# Fitting a nanobody to a DUF2141 protein

How do you grip a surface that is oily in one place, charged in another, and largely made of loops? Our target, a DUF2141 domain-containing protein from Salinimicrobium, poses that problem. Its site mixes aromatic rings and methionines with lysines and a glutamate, while glycines leave stretches of backbone exposed.

The target sequence is: MKNLIYLAFLFLSLGSQAQSADLSVEVSNVSGTKGIVIFSLFNKKNFMGPSPLSSLRAKIKDGLASASFKDLKPGEYGVIALHDKNENGKMDYSVQGMPLEDYGVSNNTLTFGPPQWEDAAFIIESKDKELKIRF

Our starting nanobody is: QVKLQESGGGLVQPGESLTLSCAVSVRIFNFYYLGWYRQAPGKQREMVASISSNGITDYLDSVKGRFTVSRDNTKNTVKLQMNSLKPEDTAIYYCNAYLLFGPPDGDYWGQGTQVTVSS

Here is the predicted structure of the unmutated complex.
Amino acid sequence: MKNLIYLAFLFLSLGSQAQSADLSVEVSNVSGTKGIVIFSLFNKKNFMGPSPLSSLRAKIKDGLASASFKDLKPGEYGVIALHDKNENGKMDYSVQGMPLEDYGVSNNTLTFGPPQWEDAAFIIESKDKELKIRF
Amino acid sequence: QVKLQESGGGLVQPGESLTLSCAVSVRIFNFYYLGWYRQAPGKQREMVASISSNGITDYLDSVKGRFTVSRDNTKNTVKLQMNSLKPEDTAIYYCNAYLLFGPPDGDYWGQGTQVTVSS
């Protein structure tokens, strides 16, 4: 009887460690039908860096692009969305170095400089989460 | 067009310090993710330290507590303070500047600076 209680507690503990959530991301104001949207998922230390935790490509239909990051562990995350109009995986830049393609950031905070982690960050816990990002 | 110039390398004794500096000639420096990498003879290049556009740092485990990366967005520089240097830190150190979703030339590297810690 006591051993069955310990086994049940162990399974509940393993179930808690398996807790994860899906993150659904969407942009609904994509202009035109060319290209794709790339959603890139970051943690704090890699935000806007070369090594996102994950990247997903989404097709555009009726100005909407969406994707789902599956099985995320609890933690802080940030998302950058890029409208990659020529599907080369890169943003077009002007000769002055200014972005020429649409991008958006989780929480939709506007800044005069680069996106800030403190503004973009959101928390994943045990429940699935939806983000709506605007270009 | 874009140039990264490292300085501050040299020959030191174990336990001594060096400061590496990298001047980065780009227009939107504050958007760049910056890093220091090193390559010892016969080894693959490895990340030593990185600093995000927001000032968030990350370090190779073997240098944590000894090395400190910093950036100055008004002078367009990134520095690596290297304390308690060991012979295994001997390498060519490279500055790197990365622009998220940048064009092919959005991932820029310096020519490197030699750091030699005598054994």
């Amino acid at each position: 009887m006591k051993n069955l209680i310990y086994l049940a507690f162990l399974f509940l503990s393993l179930g808690s460690q398996a807790q994860s959530a899906d993150l659904s991301v969407e942009v609904s104001n994509v202009s035109g039908t060319k290209g794709i949207v790339i959603f890139s998922l970051f943690n704090k230390k890699n935000f806007m860096g070369p090594s996102p935790l994950s990247s997903l490509r989404a097709k555009i239909k009726d100005g909407l692009a969406s994707a789902s990051f599956k099985d995320l562990k609890p933690g802080e995350y940030g998302v950058i969305a890029l409208h990659d109009k020529n599907e080369n995986g890169k943003m077009d830049y002007s000769v002055q170095g200014m972005p020429l393609e649409d991008y958006g950031v989780s929480n939709n905070t506007l800044t005069f400089g680069p996106p800030q982690w403190e503004d973009a960050a959101f928390i994943i816990e045990s429940k699935d989460k939806e983000l709506k990002i605007r270009f | 067009q874009v140039k990264l110039q490292e300085s501050g390398g040299g020959l030191v004794q174990p336990g001594e310090s060096l400061t590496l500096s990298c001047a980065v000639s780009v227009r939107i420096f504050n958007f760049y993710y910056l890093g220091w990498y090193r390559q010892a003879p016969g080894k693959q290049r490895e990340m030593v330290a990185s600093i995000s556009s927001n000032g968030i740092t990350d370090y190779l485990d073997s240098v944590k507590g000894r090395f400190t990366v910093s950036r100055d967005n008004t002078k367009n520089t990134v520095k690596l303070q290297m304390n308690s240097l060991k012979p295994e830190d001997t390498a060519i150190y490279y500055c790197n500047a990365y622009l998220l979703f940048g064009p092919p030339d959005g991932d820029y590297w310096g020519q490197g600076t030699q750091v030699t810690v005598s054994s």

Numbering runs sequentially along each chain, without an antibody scheme. All structures and outcomes come from comparing computed interfaces, and none is measured. Each variant makes several swaps in the incumbent, our best design so far, so we can rarely single out a cause.

## 1. F31V, I56D, L99D

We begin with a swap in each binding loop. Binder Phe31 in CDR1 rests on target Gly113 and Pro114, Ile56 in CDR2 on target Lys44, and Leu99 in CDR3 on target Tyr93.

Predicted engagement of the target wanes sharply, and no reliable pose emerges. Shrinking a ring and replacing greasy side chains with charges probably strips away too much packing.

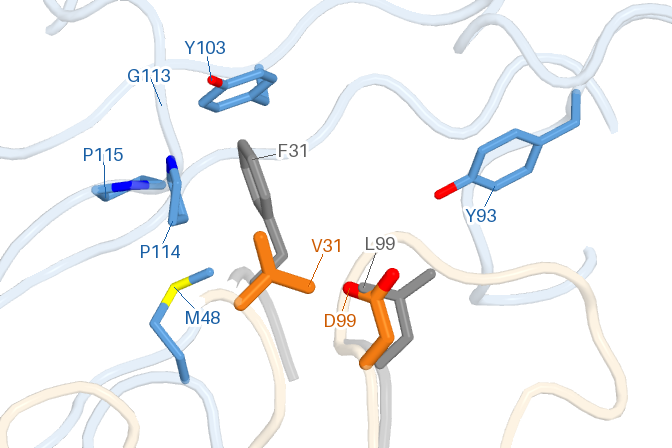
F31V and L99D are shown near target Tyr93, Gly113 and Pro114, with old side chains gray, new ones orange and target residues blue. Here and below, any dashes link polar atoms that lie close in one sampled model; some don't hold up in repeat predictions, and the text doesn't count them.

## 2. D58W, L100I, P103I

Binder Asp58 forms a salt bridge with target Lys45. Leu100 sits against target Phe42, Met48 and Ile80, its backbone hydrogen-bonded to target Tyr93, which binder Pro103 also touches.

Modelled binding deteriorates badly against the incumbent. The binder's placement is uncertain, but tryptophan cannot form that salt bridge, and the isoleucines may reshape CDR3.

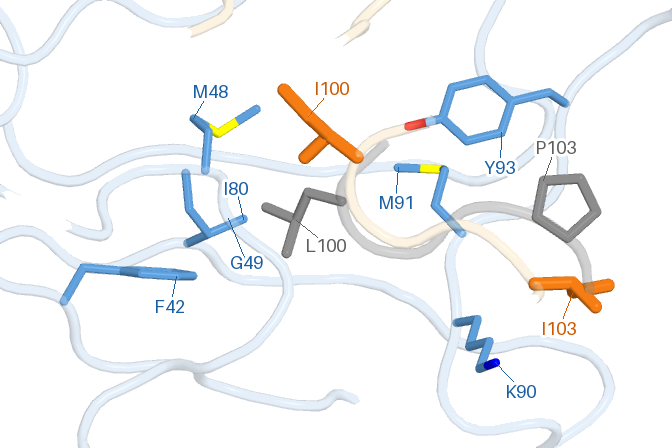
L100I and P103I appear with target Phe42, Met48, Ile80 and Tyr93.

## 3. F31L, T57D, L100I

Binder Phe31 covers target Gly113 and Pro114, Thr57 has no steady partner, and Leu100 occupies the target's Phe42, Met48 and Ile80 patch.

According to the prediction, these swaps make the binder far worse at holding the target. Leu31 keeps only target Pro114, and Asp57 finds no partner. Ile100 loses target Ile80 and the backbone bond to Tyr93, perhaps because branching near the backbone changes its fit.

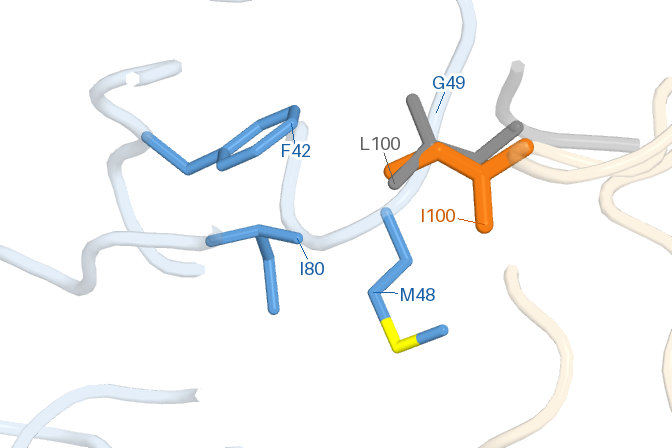
L100I is drawn beside target Phe42, Met48 and Ile80.

## 4. Y33F, Y98V, F101Y

Binder Tyr33 hydrogen-bonds to the backbone of target Lys45 and lies on Asn46, Gly49 and Pro50. Binder Tyr98 shares those last two. Phe101 touches target Leu82, Lys90 and Met91, pairing backbones with Met91.

Predicted engagement persists about unchanged, and the incumbent stays. Phe33 keeps the packing without the hydrogen bond, and Val98 retains only target Pro50. Tyr101 adds target Ile80 and a hydrogen bond to Ser40, so gains may offset losses.

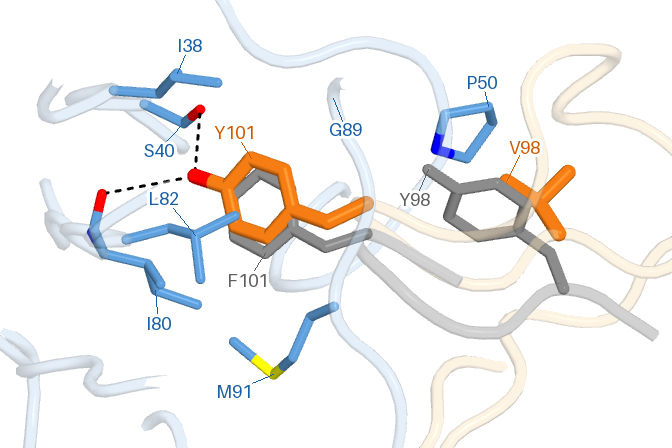
F101Y and Y98V are shown with target Ser40, Pro50, Ile80 and Met91.

## 5. R27H, L99T, L100E

Binder Arg27 packs against target Gln96 and bonds to its backbone. Leu99 leans on target Tyr93, and Leu100 on the target's hydrophobic patch around Phe42.

Computed binding falls far below the incumbent's, with no trustworthy pose. One plausible cost is Glu100, since a carboxylate is expensive to remove from water and set against oily side chains.

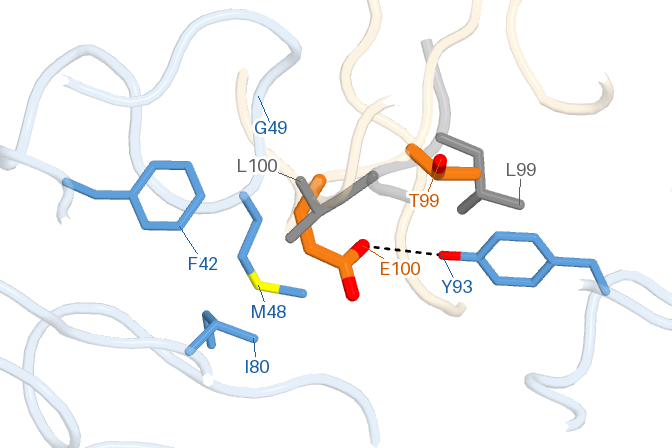
L100E and L99T appear near target Phe42, Met48 and Tyr93.

## 6. F31L, L99I, P104R

Binder Phe31 lies over target Gly113 and Pro114, Leu99 touches target Tyr93, and Pro104 only grazes target Lys90.

The prediction makes this binder worse at holding the target. Leu31 trades target Gly113 for Tyr93, while Ile99 and Arg104 keep their predecessors' partners. Binder Asn54 loses its bond to the backbone of target Trp117, though it gains one to Gln116. A flat ring may seat this region better than leucine does.

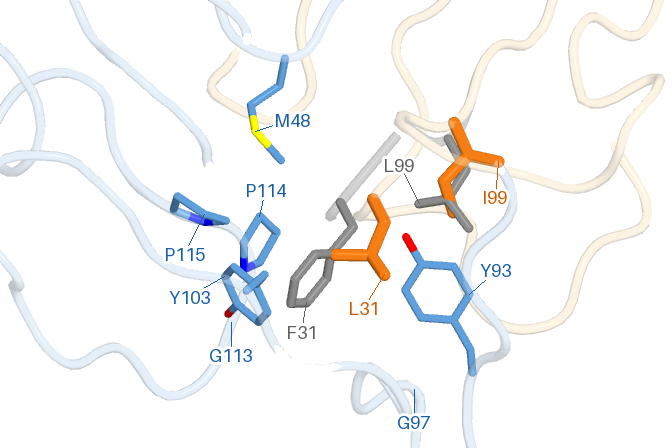
F31L and L99I are drawn with target Tyr93, Gly113 and Pro114.

## 7. F31W, L100R, F101M

Again we change binder Phe31, on target Gly113 and Pro114. In CDR3, Leu100 meets target Phe42, Met48 and Ile80, while Phe101 meets target Leu82, Lys90 and Met91.

Predicted engagement intensifies, and this variant becomes the incumbent. Trp31 extends its reach to target Pro99, Tyr103 and Pro115. Arg100 packs against target Phe42, Met48 and Pro52 and hydrogen-bonds to the Gly49 backbone. Met101 moves to target Met48, Pro99 and Tyr103.

Why might arginine suit an oily patch? Its hydrocarbon stem can pack while its tip reaches a backbone carbonyl. That and the broader ring are plausible contributors, though neither is isolated.

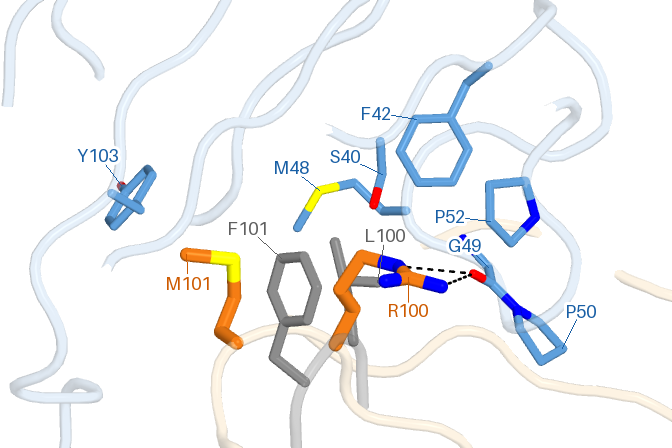
F101M and L100R are shown among target Phe42, Met48, Gly49, Pro52 and Tyr103.

## 8. Y33T, G102T, P104L

Binder Tyr33 bonds to the backbone of target Lys45 and covers Asn46 and Met48 through Pro50. Gly102 brushes target Leu82 and Met91, and Pro104 rests on target Gly89 and Lys90.

Modelled binding deteriorates severely, leaving no dependable pose. Threonine cannot span what tyrosine covered, and replacing both glycine and proline may alter the turn of CDR3.

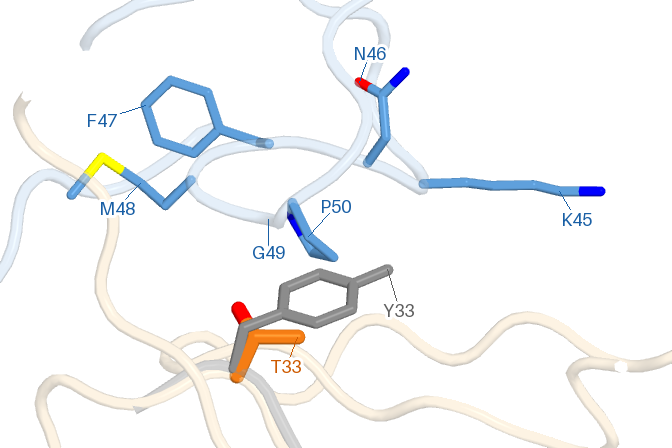
Y33T, laid onto the incumbent's pose, appears with target Lys45, Asn46, Gly49 and Pro50.

## 9. I28M, N54E, M101F

Binder Ile28 touches target Gly97 and Pro99. Asn54 hydrogen-bonds to target Gln116 and the backbones of Pro115 and Trp117. Met101 lies on target Met48, Pro99 and Tyr103.

According to the prediction, the binder now holds the target better, and we carry all three swaps forward. The pose shifts. Met28 has no steady contact, while Glu54 packs on target Gln116 and Trp117 and keeps the Trp117 backbone bond. The restored Phe101 settles against target Ile80, Met91 and Tyr103.

Binder Gly102 and Asp105 now hydrogen-bond to target Tyr93, and Pro104 packs against it. This reseating of CDR3 may explain the gain.

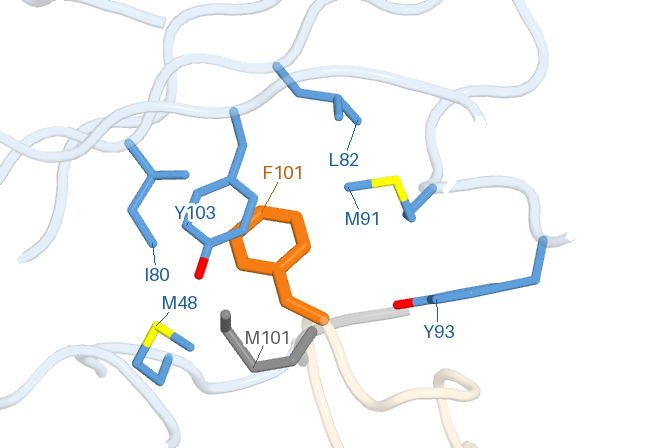
M101F is shown by target Ile80, Met91 and Tyr103, with the old binder laid onto the new pose.

## 10. W31L, E54R, G102L

Binder Trp31 covers target Gly113 and Pro114, Glu54 engages target Gln116 and Trp117, and the Gly102 backbone bonds to target Tyr93.

Predicted engagement wanes steeply. Arg54 gains a salt bridge with target Glu118, and Leu102 reaches target Pro114. But Leu31 has no steady contact, and binder residues 102, 104 and 105 let go of target Tyr93. A new charge pair apparently cannot repay those losses.

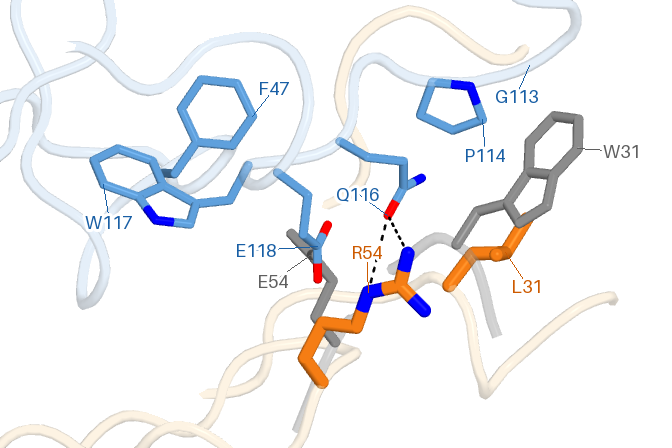
E54R and W31L appear with target Pro114, Gln116, Trp117 and Glu118.

## 11. W31N, Y33L, Y98I

These swaps replace aromatic rings: binder Trp31 on target Gly113 and Pro114, and Tyr33 and Tyr98 on target Gly49 and Pro50.

Computed binding drops far beneath the incumbent's, and the model finds no convincing placement. Rings lie well against glycine and proline, so removing all three probably costs much of the fit.

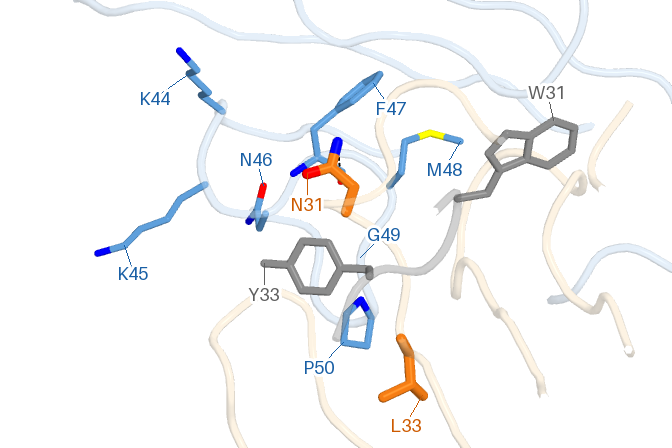
Y33L and W31N are drawn near target Lys45, Asn46, Gly49 and Pro50.

## 12. Y33H, D58G, R100E

Binder Tyr33 bonds to the backbone of target Lys45, and Asp58 pairs with that lysine's charge. Arg100 packs on target Phe42 and Met48 and bonds to the Gly49 backbone.

The prediction leaves this binder much worse at holding the target. In a shifted pose, His33 lacks the backbone bond, Gly58 has no partner, and Glu100 keeps only target Met48. Glutamate cannot donate a hydrogen bond as arginine does, and releasing target Lys45 probably compounds the loss.

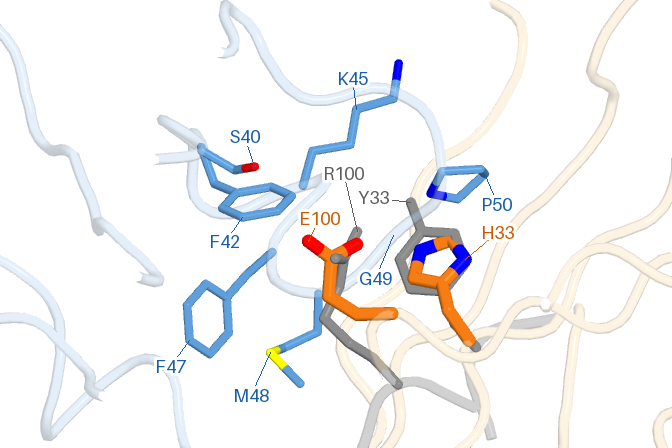
Y33H and R100E are shown with target Phe42, Lys45, Met48 and Gly49.

## 13. E54H, I56L, Y98H

Binder Glu54 contacts target Gln116 and Trp117, Ile56 lies along target Lys44 and Lys45, and Tyr98 sits on target Gly49 and Pro50.

Predicted engagement weakens greatly. His98 keeps its partners, but His54 loses target Trp117 and Leu56 loses target Lys45. The pose shifts, and binder Pro104 and Asp105 leave target Tyr93, suggesting that these swaps disturb contacts well beyond their own.

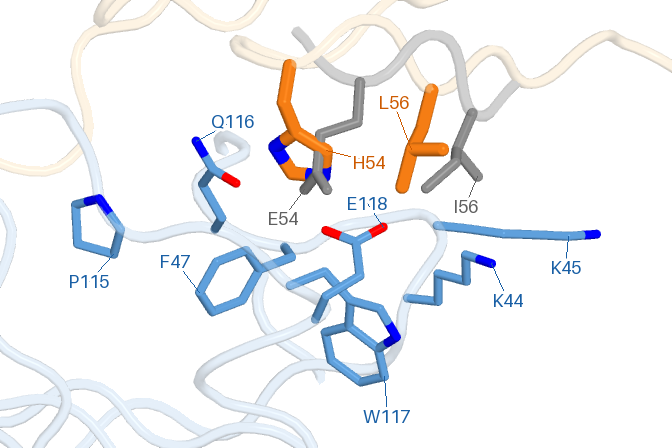
E54H and I56L appear beside target Lys44, Lys45, Gln116 and Trp117.

## 14. Y33H, I56P, D105T

Binder Tyr33 and Ile56 both contact the target's stretch around Lys45, while Asp105 packs against and hydrogen-bonds to target Tyr93.

Modelled binding deteriorates heavily, and no pose is credible. Histidine and threonine have shorter reach than the residues they replace, and proline may distort CDR2, but we cannot separate these possibilities.

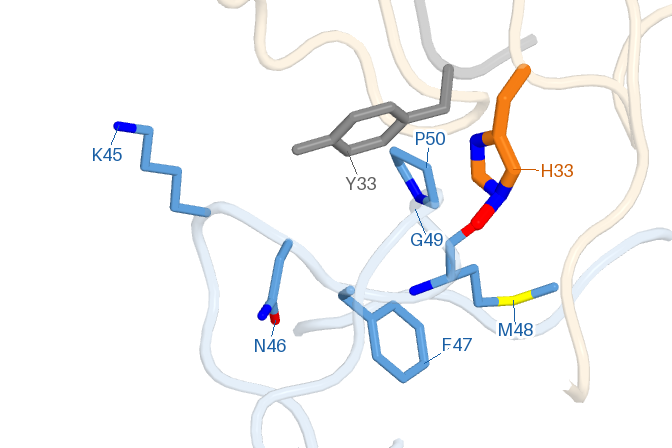
Y33H is drawn with target Lys45, Asn46, Gly49 and Pro50.

## 15. I56Q, P104L, D105L

Binder Ile56 packs along target Lys44 and Lys45, while Pro104 and Asp105 both hold target Tyr93.

According to the prediction, the binder is worse at holding the target. Gln56 keeps only target Lys44, and Leu104 merely skims target Val95 and Gly97. Leu105 packs on target Met91 through Tyr93 without the hydrogen bond. As the pose shifts, binder Asp58 loses its salt bridge and Arg100 leaves target Phe42 and Met48, which likely outweighs the added packing.

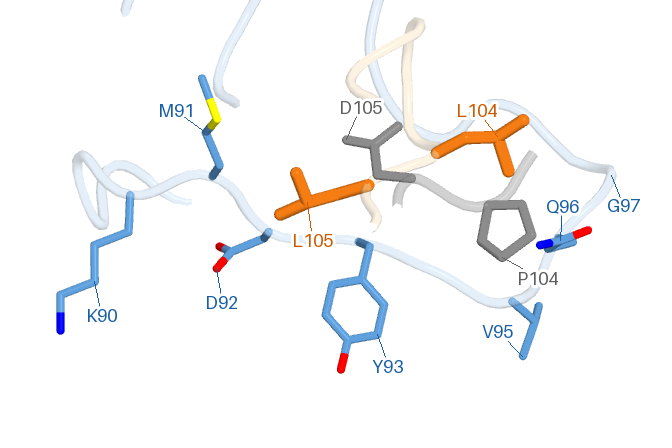
D105L and P104L are shown along target Met91, Tyr93, Val95 and Gly97.

## 16. Y33R, F101Y, D105E

Binder Tyr33 spans target Lys45, Asn46, Gly49 and Pro50. Phe101 sits on target Ile80, Met91 and Tyr103, and Asp105 bonds to target Tyr93.

Predicted engagement wanes drastically. Arg33 bonds to the backbones of target Lys45 and Phe47 but loses Pro50. Tyr101 broadens its packing, Glu105 lacks the hydrogen bond, and Arg100 leaves target Phe42 and Met48. With gains and losses both present, the contacts do not fully explain so large a drop.

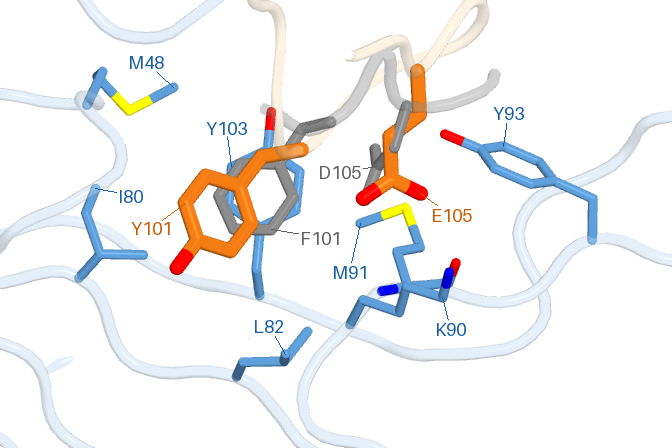
F101Y and D105E appear among target Ile80, Met91, Tyr93 and Tyr103.

## 17. Y98D, G102L, D105N

Binder Tyr98 rests on target Gly49 and Pro50, while Gly102 and Asp105 hydrogen-bond to target Tyr93.

Computed binding deteriorates against the incumbent, and the pose shifts. Asp98 keeps only target Pro50, Leu102 lodges against target Met48, Ile80, Tyr103 and Pro115, and Asn105 moves to target Met91. The bulky leucine may displace CDR3, since both bonds to target Tyr93 vanish and Arg100 leaves target Phe42 and Met48.

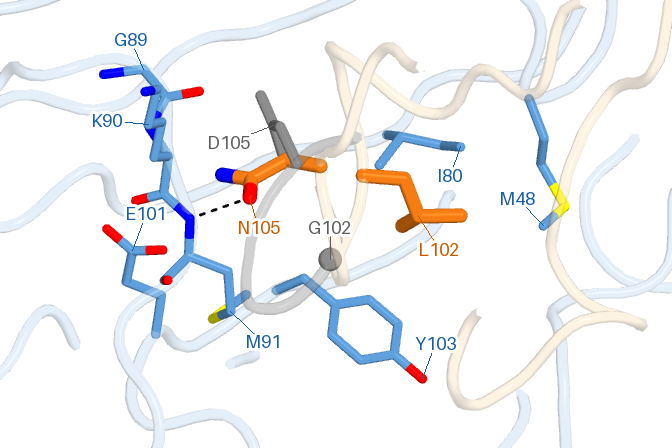
D105N and G102L are shown near target Met48, Ile80, Met91 and Tyr103, with the old binder laid onto the new pose.

## What this target wants

Our best design is variant 9, carrying I28M, F31W, N54E and L100R, with Phe101 restored. It is predicted to bind far better than the start, through a confidently modelled interface.

Its sequence is: QVKLQESGGGLVQPGESLTLSCAVSVRMFNWYYLGWYRQAPGKQREMVASISSEGITDYLDSVKGRFTVSRDNTKNTVKLQMNSLKPEDTAIYYCNAYLRFGPPDGDYWGQGTQVTVSS

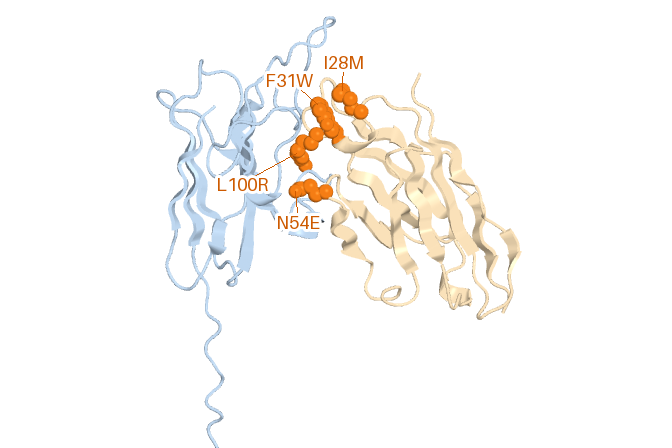
The final complex shows the target in pale blue and the binder in pale orange, with side chains that differ from the start as orange spheres.

The predictions favor broad rings against the target's glycine and proline surfaces: binder Trp31 on Gly113 and Pro114, and Tyr33 on Gly49 and Pro50. Binder Tyr98 shares that second surface, although one variant with Val98 and Phe33 holds level.

In CDR2, they favor Glu54 at target Trp117, Ile56 along the stems of target Lys44 and Lys45, and Asp58 pairing with that Lys45. In CDR3, they favor Arg100 for both packing and backbone bonding, Phe101 against target Ile80, Met91 and Tyr103, and a Gly102, Pro103, Pro104 and Asp105 turn around target Tyr93.

They disfavor small or aliphatic residues at binder positions 31 and 33, an acid at 100, bulk at 102, and new contacts bought by displacing CDR3. Because the swaps come in groups, each preference remains an inference from predicted combinations.